# Designing a minibinder for a Trueperella OB-fold domain

How can a small helical protein grip a surface that mixes greasy side chains with positive charges? This site, on an OB-fold nucleic acid binding domain from Trueperella, sets hydrophobic strand residues and a loop proline among arginines. Structures and outcomes here are computed, so a prediction rather than an assay decides each verdict.

Target: MREKSVLTGAVRAITYPGVGTPARLHIRLQTARGIISLIFLSRETIECIDIGSQLTVTGTLTTHRAIPTMFNPSYVVEDSHEQQQ

Starting binder, 67 residues: NKEEQLMIILKFYKIVQSLKYIVQTILYRLKKNKGNKKLIIRYEKIFDFLEDMQFYLEEMFMRVEDQ

The predicted pose of the binder on its target:
């Protein structure tokens, strides 16, 4: 079985698929270890997540174009600035 | 074309994900019921193969997308 990494960070960018294109969602997450890419295949949207949301993600960390990348990670939205302000 | 290739890759990706779920369910039940140890090892190897296939499809998707 492949090892899983657990990382926490803030959403910096959300890129949605274009109309009529293959469904995939790209999130850039700012973690203590730097920016990582989250790529959700077969998904066009993601609920309860906006720019600035805090996410804890679990998945296999790989590399694409020298950027740490997780495909279809498990995620938890942490209680963050929207609820704590 | 590129978009058709990506759609095909996603179709296979969904199939692999479904197979992984099935194998995980089998493994969970075998371990919970103290099932045959050799059978558990065999299903773990199948799961590892499916994870390798998943990885391959993810890499292929990115390669085609970057064309």
């Amino acid at each position: 079985m492949r090892e899983k990494s657990v990382l926490t960070g803030a959403v910096r960018a959300i890129t949605y698929p274009g109309v009529g294109t293959p469904a995939r969602l790209h999130i850039r997450l700012q973690t203590a270890r730097g920016i990582i890419s989250l790529i959700f295949l077969s998904r066009e949207t993601i609920e309860c997540i906006d720019i600035g949301s805090q996410l804890t993600v679990t998945g296999t960390l790989t590399t694409h174009r020298a950027i740490p990348t997780m495909f279809n990670p498990s995620y938890v939205v942490e209680d963050s600035h929207e609820q704590q302000q | 074309n590129k978009e058709e290739q990506l759609m095909i890759i996603l179709k296979f990706y969904k199939i692999v994900q479904s197979l992984k779920y099935i194998v995980q369910t089998i493994l969970y039940r075998l371990k919970k019921n103290k099932g045959n140890k050799k059978l558990i090892i065999r299903y773990e190897k199948i799961f590892d193969f499916l994870e390798d296939m998943q990885f391959y499809l993810e890499e292929m998707f990115m390669r085609v997308e970057d064309q």

Swaps always refer to the binder. Each variant is made from and compared with the running best, initially the starting binder.

## Variant 1

Q: Classify L10->I/E51->D as affinity-enhancing, affinity-reducing or neutral.

A: Neutral, as predicted. On helix 1, I10 keeps leucine's contacts with target P22 and L41 but trades A23 for S42. On helix 2, D51 forms a salt bridge to target R2, which E51 only grazed. Binder E58 also pairs with R2 while D52 lets go, so the changes may cancel. Neither swap is kept.

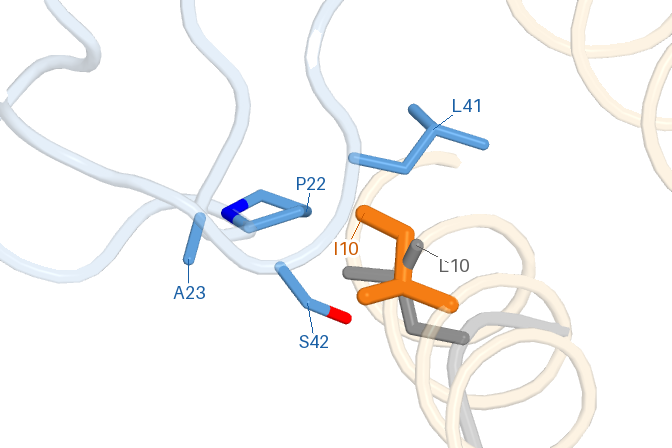
L10->I beside target P22, A23, L41 and S42, with the old side chain gray, the new orange and the target blue. Throughout, dashed lines are the polar contacts of just the one model drawn; only those that persist from model to model count as bonds in the text.

## Variant 2

Q: If M7->F/E58->M/D66->Y were made, would binding suffer?

A: Yes, predicted binding suffers badly, leaving no reliable pose. Binder M7 lay against target P22 and E58 against F71, while D66 hydrogen-bonded to H64 and paired with R65. Removing acids from a basic site is a plausible cause, but no swap is isolated.

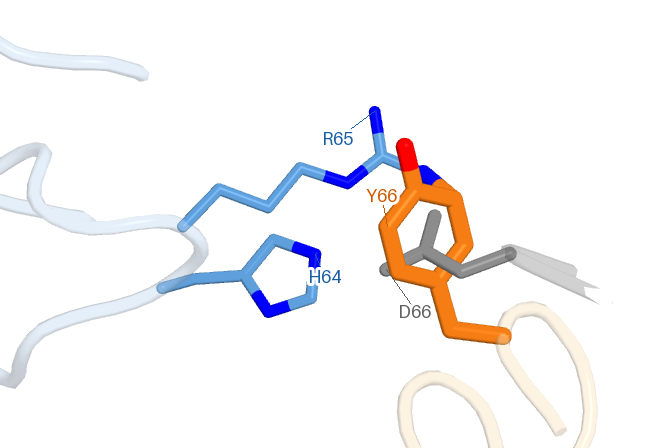
D66->Y with target H64 and R65.

## Variant 3

Q: Is the binder improved by F47->Y?

A: It appears not; predicted binding hardly changes. Y47, on helix 2, reaches target M1, where phenylalanine had no consistent contact. Touching a chain end may be worth little, and F47 stays.

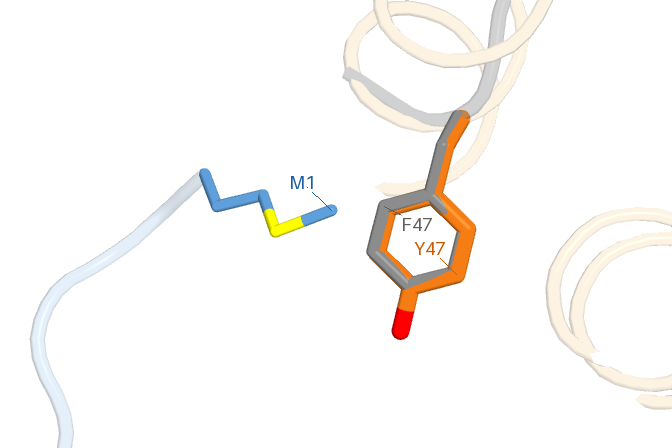
F47->Y with target M1.

## Variant 4

Q: Should I expect F61->L to boost binding?

A: No, expect a steep decline. Binder F61, on helix 2, rests against R24 and L41 on the target's strands, and with leucine the pose becomes uncertain. A flat ring probably covers the arginine and its greasy neighbor better than a smaller, branched chain can.

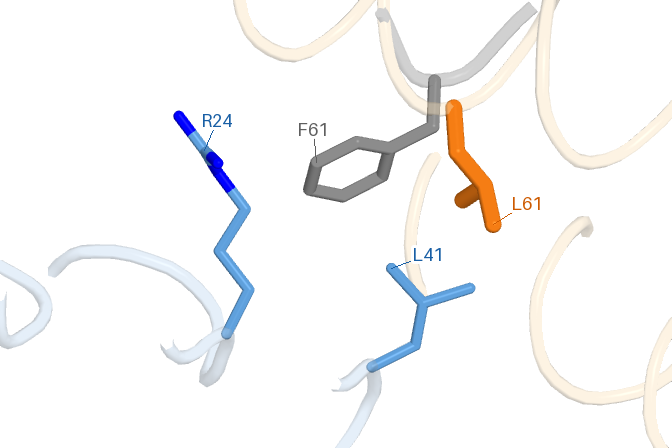
F61->L with target R24 and L41.

## Variant 5

Q: Give a verdict on L6->F: tighter, looser or the same?

A: Looser, by prediction. F6 still meets target P22, but binder M7 loses that contact and F61 picks it up. The larger ring may disturb how helix 1 sits against the proline loop.

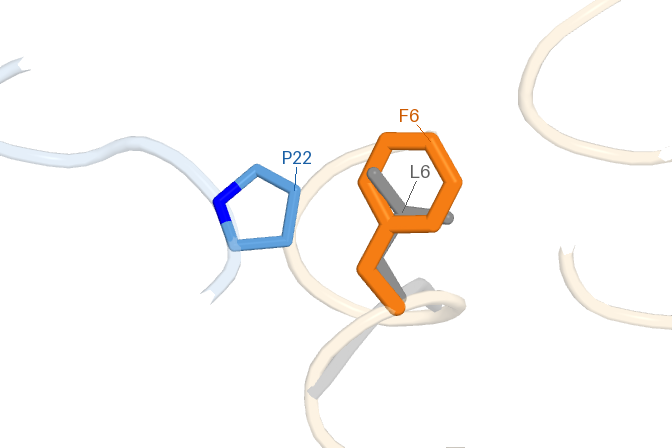
L6->F with target P22.

## Variant 6

Q: Is E65->K affinity-enhancing, affinity-reducing or neutral?

A: Strongly affinity-reducing in the model, with no dependable pose. Binder E65, late in helix 2, forms a salt bridge with target R24. Lysine presumably turns that attraction into repulsion.

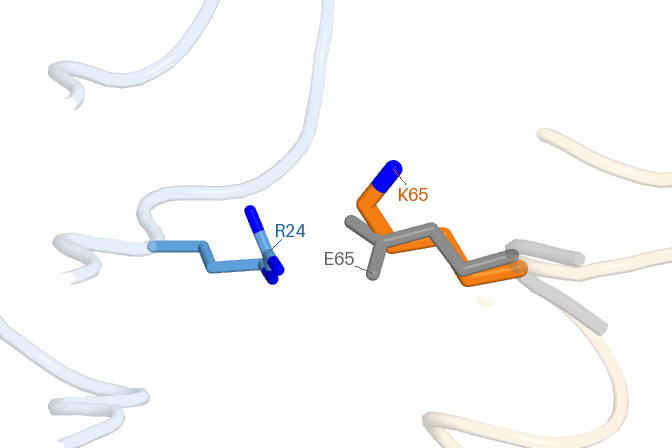
E65->K with target R24.

## Variant 7

Q: Would binding suffer with L10->F/E51->Y/E58->D?

A: Yes, severely, the prediction says, and the binder finds no convincing placement. Its L10 nestled among target P22, A23 and L41, E51 skimmed R2, and E58 lay on F71. Crowding at position 10 or lost reach at 58 could be responsible, though the swaps cannot be separated.

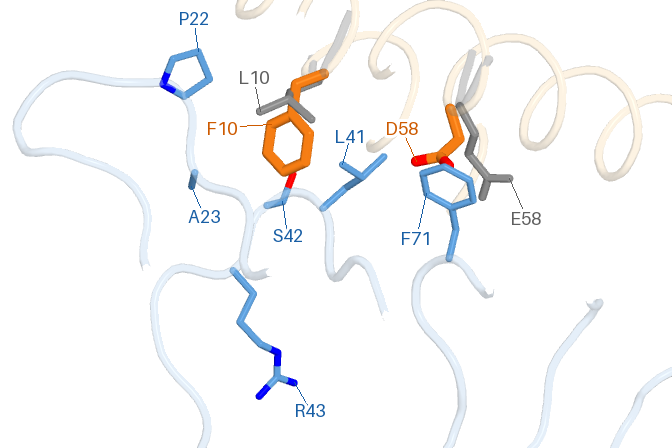
L10->F/E58->D laid onto the earlier pose, with target P22, A23, L41, S42, R43 and F71.

## Variant 8

Q: Does L6->D/K14->R/D52->E improve the binder?

A: It appears not; predicted binding worsens greatly and the pose is unresolved. Binder L6 covered target P22, K14 brushed S42, and D52 paired with R2. Two swaps preserve charge, so the acid replacing a greasy contact is the natural, though unproven, suspect.

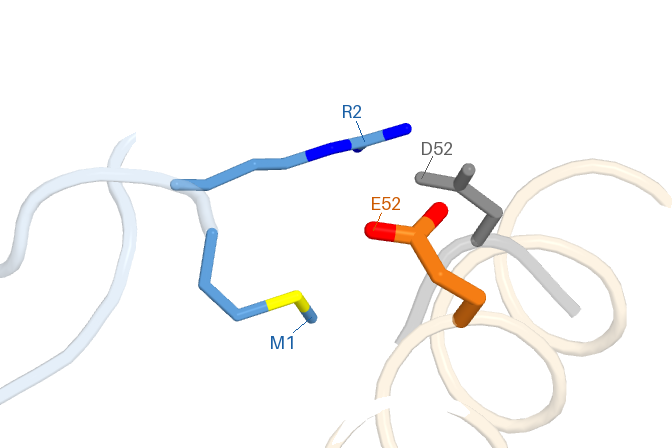
D52->E with target M1 and R2.

## Variant 9

Q: Should I expect a boost from E3->D?

A: Yes, a boost is predicted. Both acids touch target P22, so the contacts do not explain it. Aspartate often stabilizes the first turn of a helix, which might help here. This variant becomes the running best.

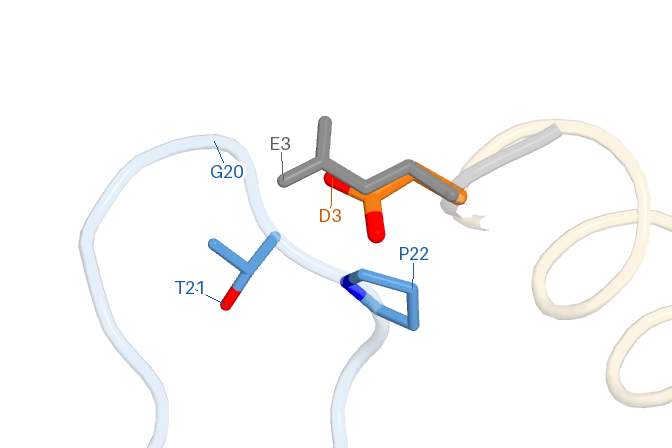
E3->D with target G20, T21 and P22.

## Variant 10

Q: What is the verdict on M7->F: tighter, looser or the same?

A: About the same, as computed. F7 keeps methionine's contact with target P22 and adds T21, but is not carried forward. Its tolerance here suggests that the other swaps drove variant 2's decline, although that variant lacked D3.

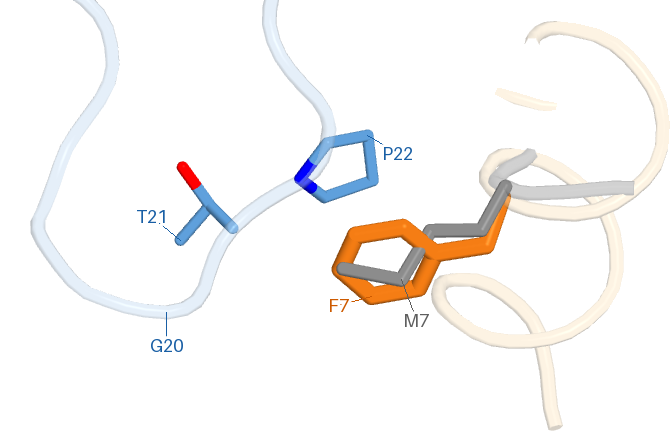
M7->F with target G20, T21 and P22.

## Variant 11

Q: Classify Q17->M/E51->D/F55->A by its effect on affinity.

A: Affinity-enhancing, in the prediction. Binder E51 only skimmed the target's N-terminus, whereas D51 lies against R2, pairs with its charge and hydrogen-bonds to its backbone. A55 touches R2 as phenylalanine did, and M17 loses glutamine's faint contact with target N72. Binder E58 replaces D52 as a partner for R2, while K20 brings a like charge nearby.

E51->D also appeared in the neutral variant 1, so it may need the room alanine leaves, but no swap earns sole credit. All three join the running best.

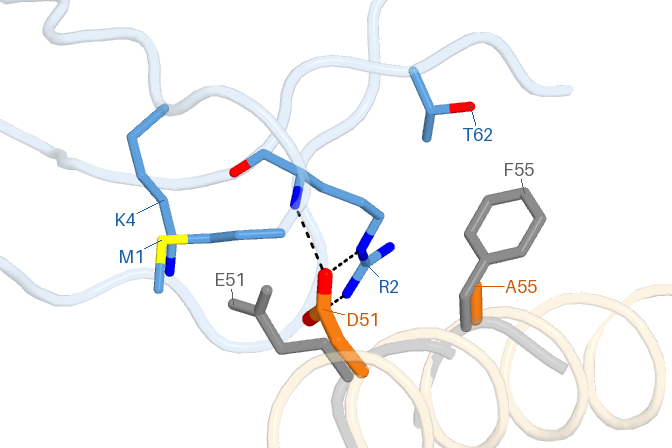
E51->D/F55->A with target M1, R2, K4 and T62.

## Variant 12

Q: If M7->L/Y13->L/E58->D were made, would binding suffer?

A: Yes, predicted binding falls sharply, with no trustworthy pose. Binder M7 touched target P22, Y13 lay on L41 and hydrogen-bonded to N72, and E58 spanned R2 and F71. Leucine lacks tyrosine's ring and hydroxyl, and aspartate has less reach than glutamate. Either loss could matter.

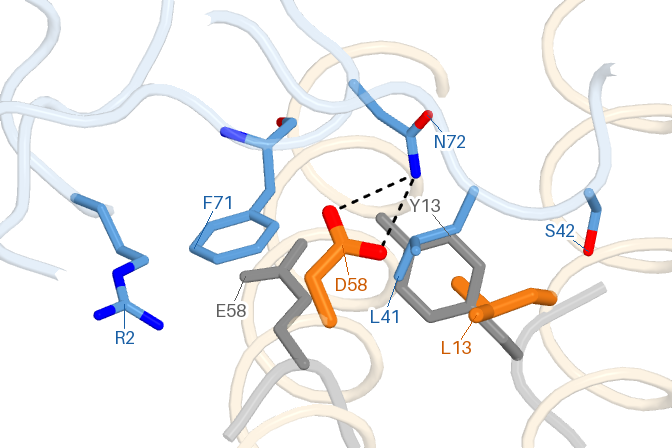
Y13->L/E58->D with target R2, L41, S42, F71 and N72.

## Variant 13

Q: Is the binder improved by D3->I/D48->N/Q54->R?

A: It appears not; modelled binding worsens. I3 only grazes target P22, and N48 loses aspartate's hydrogen bond to the backbone of target M1. R54 puts positive charge beside target R2, which glutamine merely brushed, and binder D51 loses its backbone hydrogen bond. The cost may be shared.

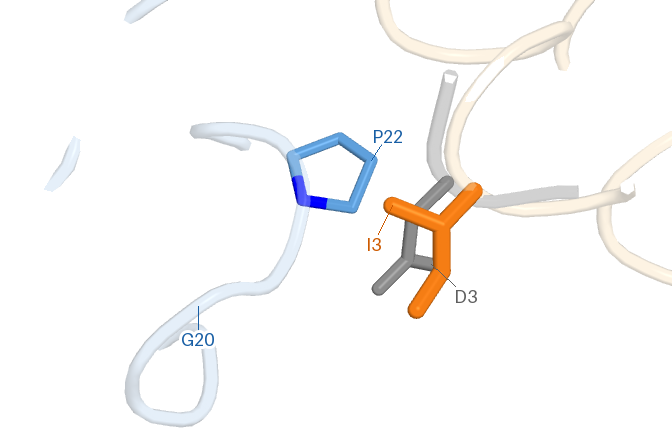
D3->I with target G20 and P22.

## Variant 14

Q: Should I expect F47->Y/F61->Y to boost binding?

A: No, expect a decline. Like the phenylalanines they replace, Y47 touches target M1 and Y61 covers R24 and L41, so the contacts offer no explanation. The earlier neutrality of F47->Y points toward position 61.

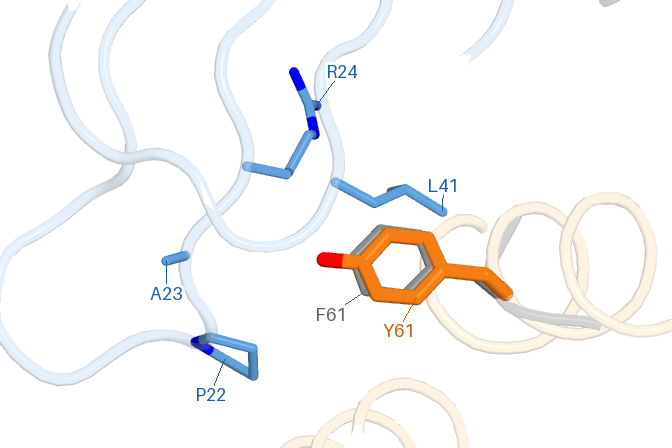
F61->Y with target P22, A23, R24 and L41.

## Variant 15

Q: Give a verdict on F61->Y alone: tighter, looser or the same?

A: Looser, by prediction, so this swap suffices for a decline. The ring still meets target R24 and L41, though binder F47 slips off target M1. The added hydroxyl may fit poorly in this snug spot. Since leucine fares even worse, the position seems to favor a plain aromatic ring.

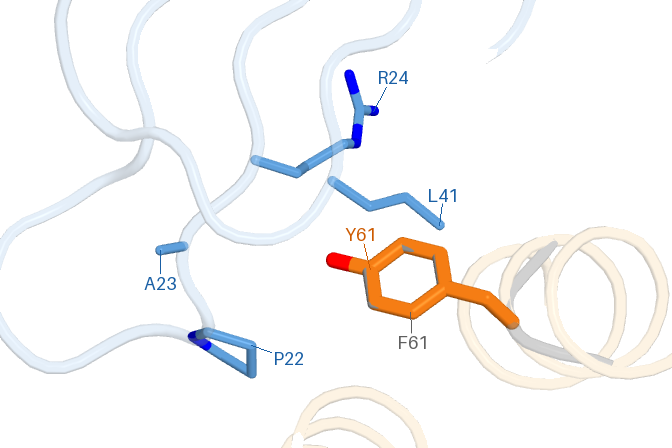
F61->Y alone, with target P22, A23, R24 and L41.

## Variant 16

Q: Is M62->Q affinity-enhancing, affinity-reducing or neutral?

A: Affinity-reducing, as modelled. Binder M62 sits against target I39, H64 and F71. Glutamine loses I39 and gains a hydrogen bond to H64, which apparently does not repay placing a polar amide on a largely hydrophobic patch.

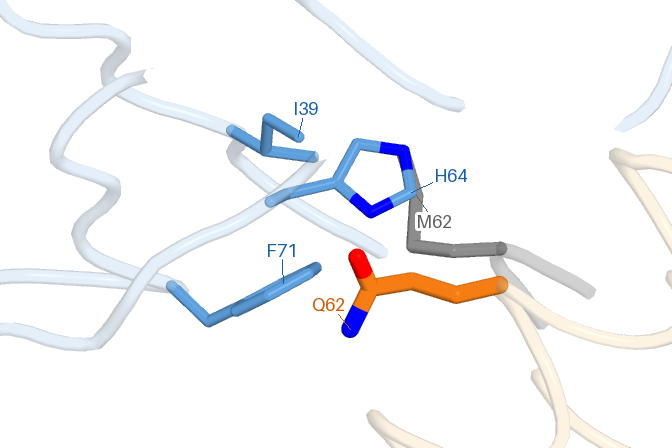
M62->Q with target I39, H64 and F71.

## Variant 17

Q: Would binding suffer with M7->Y/L10->I?

A: No, predicted binding actually improves. Y7 only brushes target P22, where methionine lay against it, and I10 again trades A23 for S42. Binder F61 takes over target I39 from M62, M17 reaches N72, and Q54 hydrogen-bonds to R2. The gain may come from a resettled interface, with neither swap isolated. Both are kept.

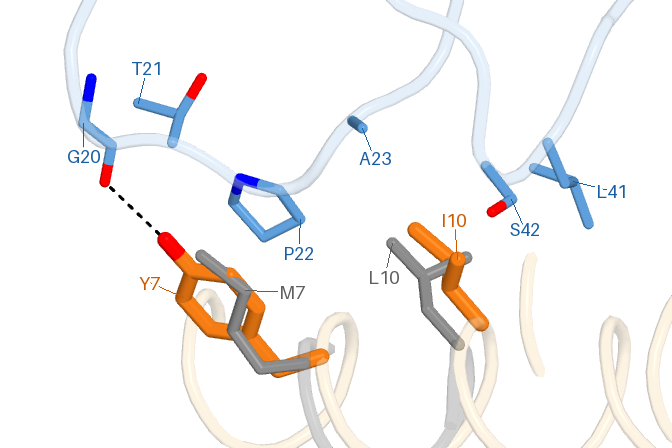
M7->Y/L10->I with target G20, T21, P22, A23, L41 and S42.

## What the target wants

Variant 17 is the overall best, carrying E3->D/M7->Y/L10->I/Q17->M/E51->D/F55->A. It is predicted to bind far better than the starting design, with a confidently modelled interface.

Final binder: NKDEQLYIIIKFYKIVMSLKYIVQTILYRLKKNKGNKKLIIRYEKIFDFLDDMQAYLEEMFMRVEDQ

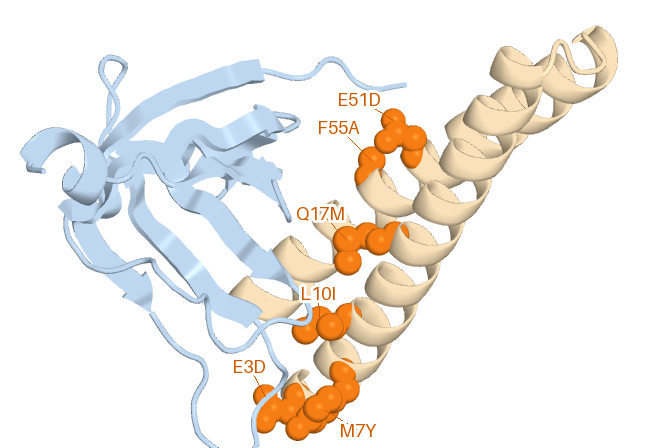
The final complex, with the target pale blue, the binder pale orange and side chains that differ from the start as orange spheres.

The predictions favor a hydrophobic center, with binder F61 over target R24, I39, L41 and F71, and M62 against H64 and F71. On helix 1, they favor D3 and the aliphatic L6 and I10 around target P22, with Y13 across L41 and N72. Positions 7 and 47 tolerate some variation.

Around that center, they favor acids facing arginines: binder D51 and E58 at target R2, E65 at R24, and D66 at R65, with a small A55 nearby and D48 holding the target's N-terminal backbone. Of these, only E65 is tested alone.

The predictions argue against reversing the charge at binder position 65, shrinking or hydroxylating F61, making M62 polar and enlarging L6. Combined swaps also caution, less firmly, against altering E58 or adding positive charge beside target R2.